# Minibinder mutants against a Gimesia lipoprotein-sorting protein

The target is the outer membrane lipoprotein-sorting protein from Gimesia.

Target sequence: MVTVLPATAADQRLSTLISKVAAQEQRYRNLEFHRHWSYQLKLPEPLLKQRKDTNLFRSLQRDSRHVYQDGRFTIQEQISGVSLTGVKSSHKIRIGYDGQQTRLMEDGVVRFEQGKDLNWPLRKPHVFLLDRLAEEPSLAELLISPTARGYFLSVKYEAEEIVNGLNCHRIRIETWVKGQKRHDYSRLWLAPERNWIPIREEGYALGYSETIPLQISEVTDWHQLADGIWFPHKIREVIHDEQSAANGKTVVSNQSETTLTEISFSPNYDLKYFQDTKIPAEHKLQQDESE

Starting binder sequence: MRAKDLKNYDESYNKYVEDGELSRDVILEVIEALVKKIGETKDKEKRRRLLSNIRKLRWFHKNGFNPPPLKESAKKVIKEAFKELS

Co-folded model of the target and the binder:
Amino acid sequence: MVTVLPATAADQRLSTLISKVAAQEQRYRNLEFHRHWSYQLKLPEPLLKQRKDTNLFRSLQRDSRHVYQDGRFTIQEQISGVSLTGVKSSHKIRIGYDGQQTRLMEDGVVRFEQGKDLNWPLRKPHVFLLDRLAEEPSLAELLISPTARGYFLSVKYEAEEIVNGLNCHRIRIETWVKGQKRHDYSRLWLAPERNWIPIREEGYALGYSETIPLQISEVTDWHQLADGIWFPHKIREVIHDEQSAANGKTVVSNQSETTLTEISFSPNYDLKYFQDTKIPAEHKLQQDESE
Amino acid sequence: MRAKDLKNYDESYNKYVEDGELSRDVILEVIEALVKKIGETKDKEKRRRLLSNIRKLRWFHKNGFNPPPLKESAKKVIKEAFKELS
Repeated sequence: MVTVLPATAADQRLSTLISKVAAQEQRYRNLEFHRHWSYQLKLPEPLLKQRKDTNLFRSLQRDSRHVYQDGRFTIQEQISGVSLTGVKSSHKIRIGYDGQQTRLMEDGVVRFEQGKDLNWPLRKPHVFLLDRLAEEPSLAELLISPTARGYFLSVKYEAEEIVNGLNCHRIRIETWVKGQKRHDYSRLWLAPERNWIPIREEGYALGYSETIPLQISEVTDWHQLADGIWFPHKIREVIHDEQSAANGKTVVSNQSETTLTEISFSPNYDLKYFQDTKIPAEHKLQQDESE
Repeated sequence: MRAKDLKNYDESYNKYVEDGELSRDVILEVIEALVKKIGETKDKEKRRRLLSNIRKLRWFHKNGFNPPPLKESAKKVIKEAFKELS
């Protein structure tokens, strides 16, 4: 006779957490929003010179419109920036999935792929903070099993604690685990009071620091919407310099801020919208830097 | 390009990165190769370099590698990664 061993309390807490996340993600299945993302290089000039230009931009901005409707999606994005030497650039992308085929317009070139191209950065609230390489936008699914690329190897429940006045459940996500005693990992703090959306993420890298996270991402402001639905309003991300962290020093390499607006859970676009490769023209006087 | 099919890193770099159009798929395949290489590597400093390359490529995958100056930075990281993989 085989005796079934009871799950540990930690395993049960993790299973319950995943179930709660999955349930809340269903409320965000159909949605649209505008995203403004801004990035600034912060590395002090002496270190920037020493590091040989790990990022070529002093600043970047991305403005995008996301639409997720009944398994279809589109992302329209304008990207602009200023290089380390002051050169300005601007770039436009449109991605659309109509339920059968993905269409991508980038740099005036249109490409087609059968099926859904999950390598594109699909973004919904439960994965806004996660540094994902996964093919699926669902946090619950990412926590259950490794991705197709073998990126997640384990997830562990760690603790409950108060973060920014909210009761949070902290989990640890380990990556690149195969053949290693110690792993790169991240910690994720999920808040039941915010629909189990992660409110803070910290990333740690083996061989640099046990105590200085190389990445911190945090929801700093919220939309409170109808029917107990919350949606992040602002997210701040800080990346620390790896070599400074290895020497016990906390030095900001770069930071970014995301602002999310124009949120609706009732997108109503026809099929053509998801098949269109045109990016709406903006007023030329606004965009022309060579004038 | 598939990570398991990488046989000549100089040729693959020229085909998929320098002469070709760099894509998110190429970045993901390079990351996968680096992850496999870490499992084969005992030297502590080489493991650190492999991990550093992975983290830099994750940044480009998450945040994008357009416009062209960022694309050139991503290509440079991939070239360093291929050096470590050989």

Every structure and every effect on binding described here comes from computation, not experiment.

## 1. L51→S + H61→L

In binder helix 3, L51 rests against target L206 and H61 against target L133. With both replaced, predicted binding is much stronger, and this mutant becomes the running best.

S51 hydrogen-bonds to target D184, while L61 only grazes target P121, R132 and L133. A small hydroxyl plausibly suits the nearby carboxylate, but neither replacement can be credited alone.

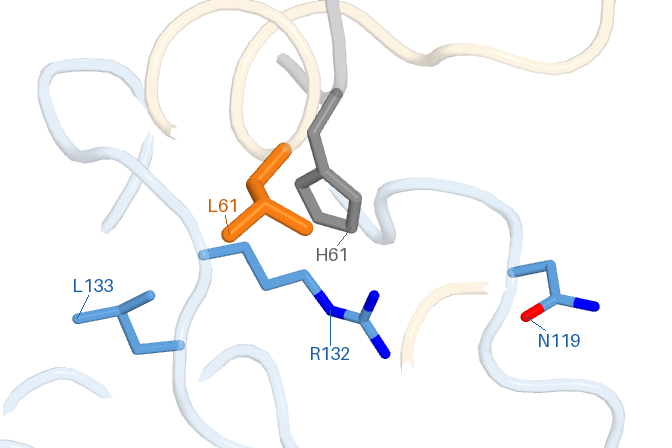
H61→L beside target N119, R132 and L133, with the old side chain gray, the new one orange and target residues blue. Each close-up shows one of several predicted models, with close polar atoms joined by dashes; the text counts only contacts that most of the models share.

## 2. G64→Y

Binder G64 sits in a loop, just brushing target P121. Tyrosine makes predicted binding much weaker.

Y64 lies against target W120 and P121, and its backbone hydrogen-bonds to target R62, but binder S51 loses its bond to target D184. Fitting a ring into this loop may shift the binder away from its other contacts.

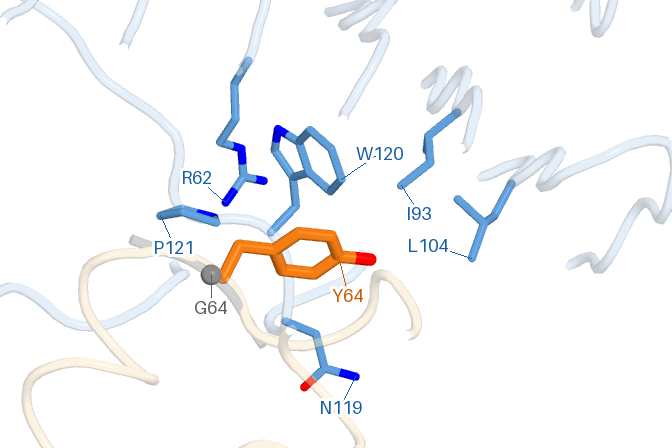
G64→Y with target R62, N119, W120 and P121.

## 3. E29→A

On binder helix 2, E29 forms a salt bridge with target R149. Predicted binding is stronger with alanine, which joins S51 and L61 in the running best.

A29 has no lasting target contact, so the contacts do not explain the gain. The bridge may be dispensable because binder D25 also pairs with target R149.

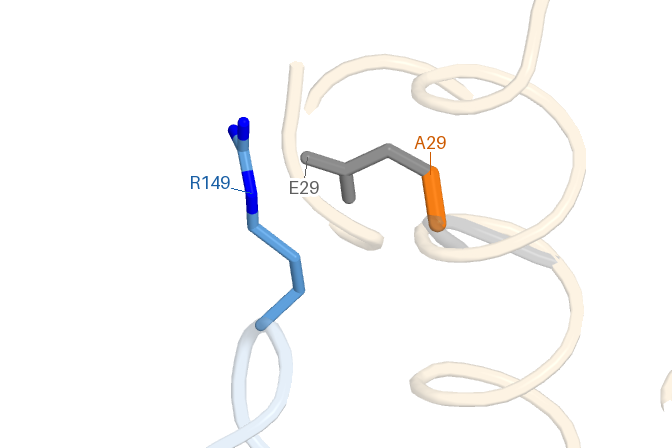
E29→A beside target R149.

## 4. R24→Y + K62→L

Binder R24, in helix 2, touches target L118 and N119 and hydrogen-bonds to the target backbone at R132, L133 and A134. Binder K62, in helix 3, lies along target L129 to D131, hydrogen-bonds to S217 and forms a salt bridge with E237. The double mutant has much weaker predicted binding and is dropped.

Y24 meets target N119, W120 and P121, while L62 keeps only a backbone hydrogen bond to target R123. Lost polar contacts are the likely cost, though this mutant cannot separate the two positions.

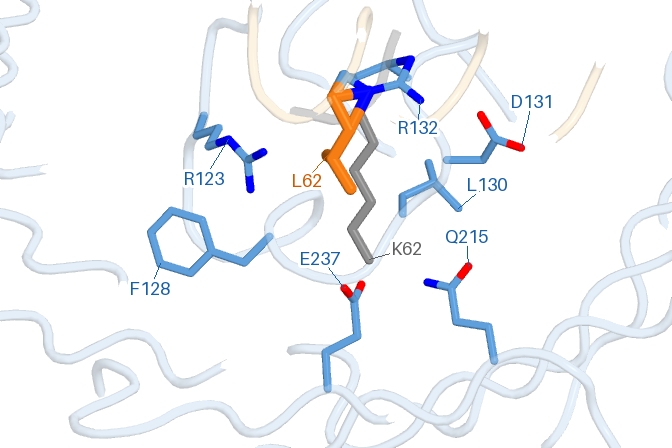
K62→L with target R123, L130, D131 and E237.

## 5. D25→Y

D25, in binder helix 2, pairs its charge with target R149. This replacement weakens predicted binding.

The tyrosine still leans on that arginine, but binder R24 loses its bond to the backbone of target L133. A neutral ring seems a poor substitute for the salt bridge.

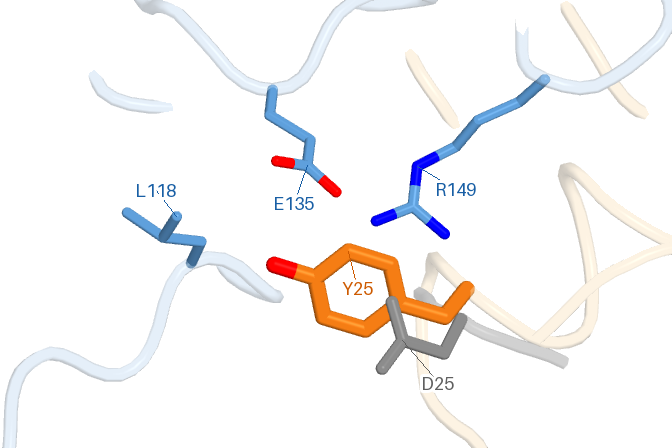
D25→Y near target L118, E135 and R149.

## 6. K56→Y

Binder K56, in helix 3, makes only glancing contact with target T54. Predicted binding comes out much weaker.

Y56 finds no stable partner. Elsewhere, binder E21 loses its salt bridge to target R111, and binder L70 leaves target I79. The effect may be indirect, since local contacts do not account for it.

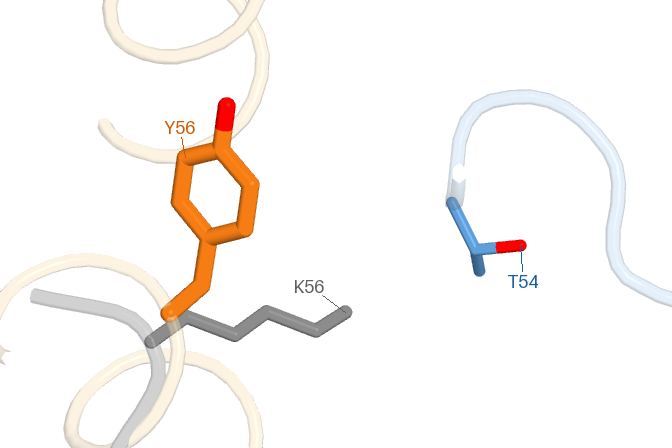
K56→Y beside target T54.

## 7. R2→Q

Near the binder's N terminus, loop residue R2 skims target R149 and G150. Predicted binding is essentially unchanged, and the running best stays.

Q2 makes no persistent contact, suggesting that this position contributes little.

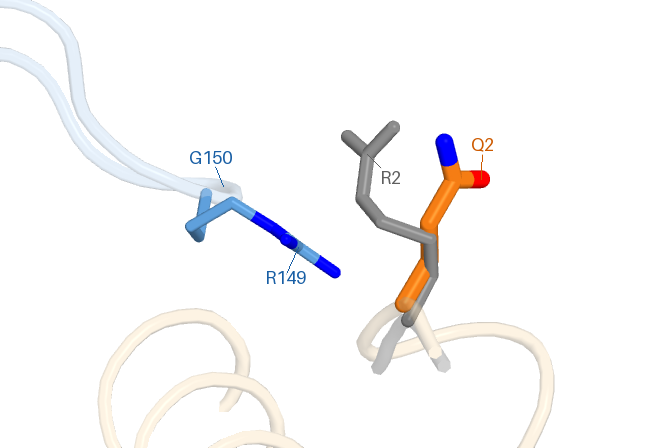
R2→Q near target R149 and G150.

## 8. R48→D + R49→M

In binder helix 3, R48 rests on and hydrogen-bonds with target G207 and Y208, while binder R49 scarcely reaches that tyrosine. Together, the replacements leave predicted binding much weaker.

D48 still touches target Y208, but the hydrogen bonds disappear, and binder R55 also loses contact with that ring. A short acidic side chain may cover this loop poorly, although M49 could share the blame.

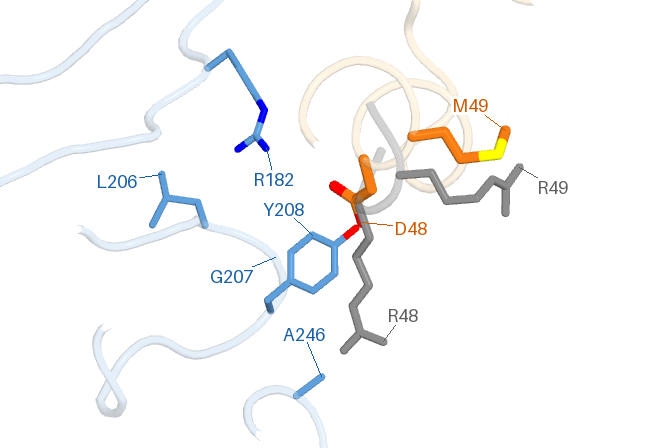
R48→D + R49→M with target L206, G207 and Y208.

## 9. W59→M

W59, on binder helix 3, nestles against the target's aromatic strand residues W37 and Y39. With methionine, predicted binding is much weaker.

M59 contacts target Q215 and I239 instead. A flexible hydrophobic chain apparently cannot replace the broad indole against those rings.

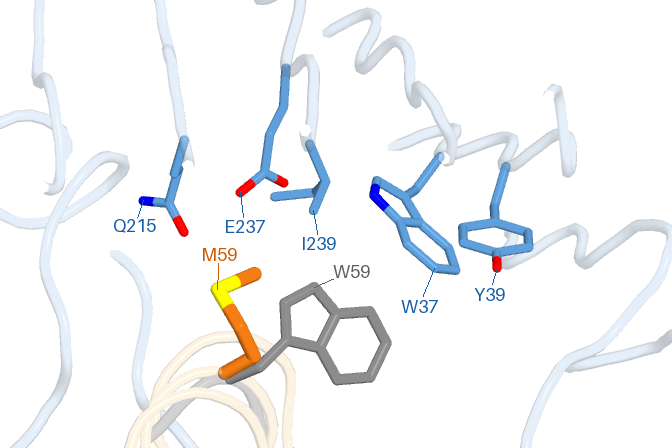
W59→M among target W37, Y39, Q215 and I239.

## 10. R48→L

This mutant changes only binder R48, which lies on target G207 and Y208 and hydrogen-bonds to both. Predicted binding holds about level, so arginine stays in the running best.

L48 gives up the bond to target G207 but preserves the packing and its own backbone bond to target Y208. Covering this loop therefore seems more important than a positive charge.

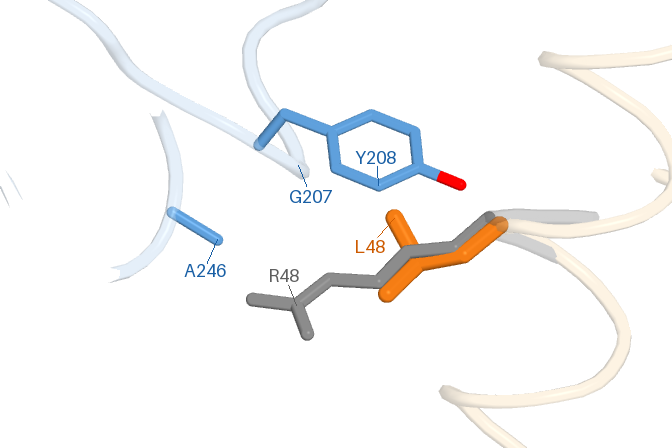
R48→L with target G207, Y208 and A246.

## 11. S73→A

S73, in binder helix 4, sits against target N55 and F57. The replacement makes no appreciable difference to predicted binding and is not kept.

A73 touches the same residues, so the hydroxyl appears unnecessary.

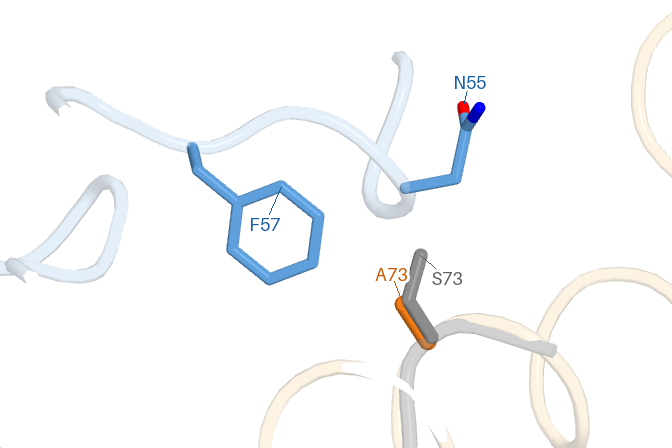
S73→A beside target N55 and F57.

## 12. L61→Y

Binder L61, carried from the first mutant, lightly touches target P121 and D131 to L133. Predicted binding is much weaker with tyrosine.

Y61 contacts target L133 and hydrogen-bonds to the backbone of target N119. Meanwhile, binder R24, R58 and N66 lose polar links to target L133, D131 and N119, respectively. The larger ring probably crowds its neighbors.

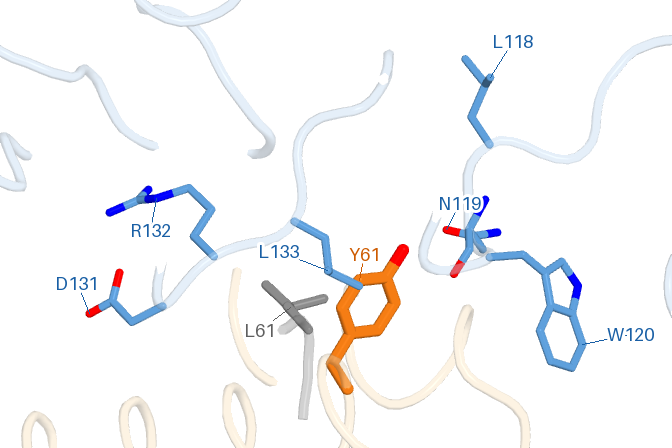
L61→Y with target N119, D131, R132 and L133.

## 13. P68→I

P68 begins binder helix 4 and rests on target H91. Isoleucine gives weaker predicted binding.

I68 only brushes target H91 and D107, and binder N66 loses its bond to target N119. Proline's rigidity may help position the preceding loop.

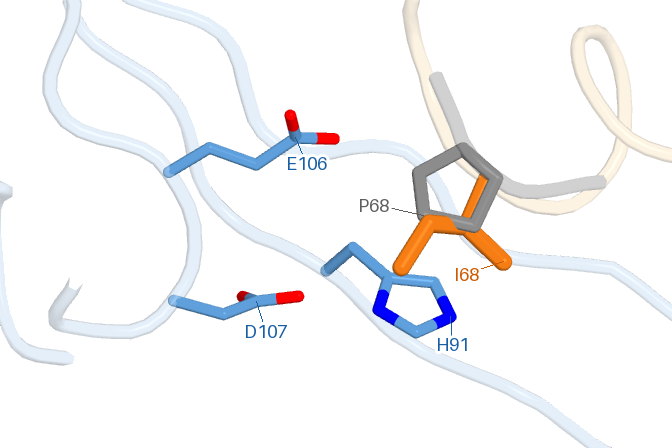
P68→I near target H91, E106 and D107.

## 14. R24→Y + S73→A

Binder R24 bonds to target N119 and the backbone of R132 to A134, while binder S73 touches target N55 and F57. Predicted binding is about the same, and neither replacement is carried forward.

Y24 retains contact with target L118 and a backbone bond to target N119, and A73 stays against target F57. Since S73→A is neutral alone, R24→Y looks tolerated, which points to K62→L as the likely main cost in mutant 4.

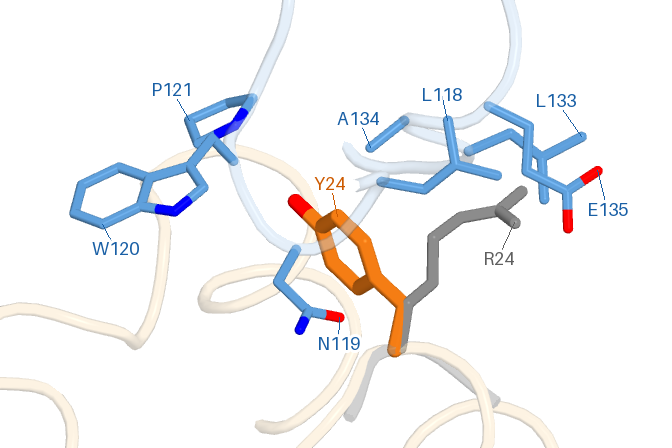
R24→Y with target L118, N119, L133 and A134.

## 15. L70→Y

In binder helix 4, L70 fits against the target's hydrophobic F57 and I79. This mutant's predicted binding is weaker.

Y70 keeps target I79, reaches L60 and hydrogen-bonds to R62, but leaves F57. Binder N66 also loses its bond to target N119. Leucine probably matches the shape of this patch better.

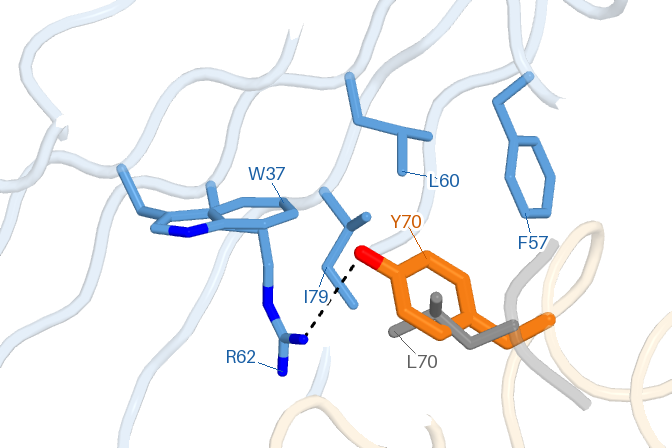
L70→Y among target F57, L60, R62 and I79.

## The best design and what the target wants

The best design overall is mutant 3, carrying E29→A + L51→S + H61→L. Its predicted binding is much stronger than that of the starting binder, and its interface is modelled with confidence.

Final binder sequence: MRAKDLKNYDESYNKYVEDGELSRDVILAVIEALVKKIGETKDKEKRRRLSSNIRKLRWFLKNGFNPPPLKESAKKVIKEAFKELS

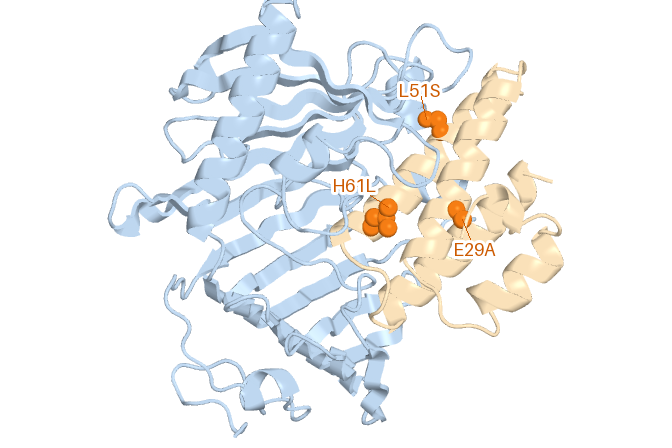
The final complex, with the target pale blue, the binder pale orange and side chains that differ from the start as orange spheres.

The predictions favor an interface centered on binder helix 3. It calls for tryptophan at 59 against target W37 and Y39 and, by inference, lysine at 62 to pair with target E237. Serine at 51, facing target D184, and leucine at 61 are favored as a pair. Binder R55 and R58 form modelled salt bridges with target E242 and D131, though neither is varied here.

On the flanks, the predictions favor aspartate at binder position 25 beside target R149, alanine over glutamate at 29, proline at 68 against target H91, and leucine at 70 against target F57 and I79. Either arginine or leucine at 48 covers target G207 and Y208, and binder positions 2, 24 and 73 appear to tolerate the replacements tried.

The predictions disfavor tyrosine at binder positions 25, 56, 61, 64 and 70, methionine at 59, and D48 combined with M49. Added bulk often makes new local contacts while established ones disappear elsewhere, so a replacement is best judged across the whole interface.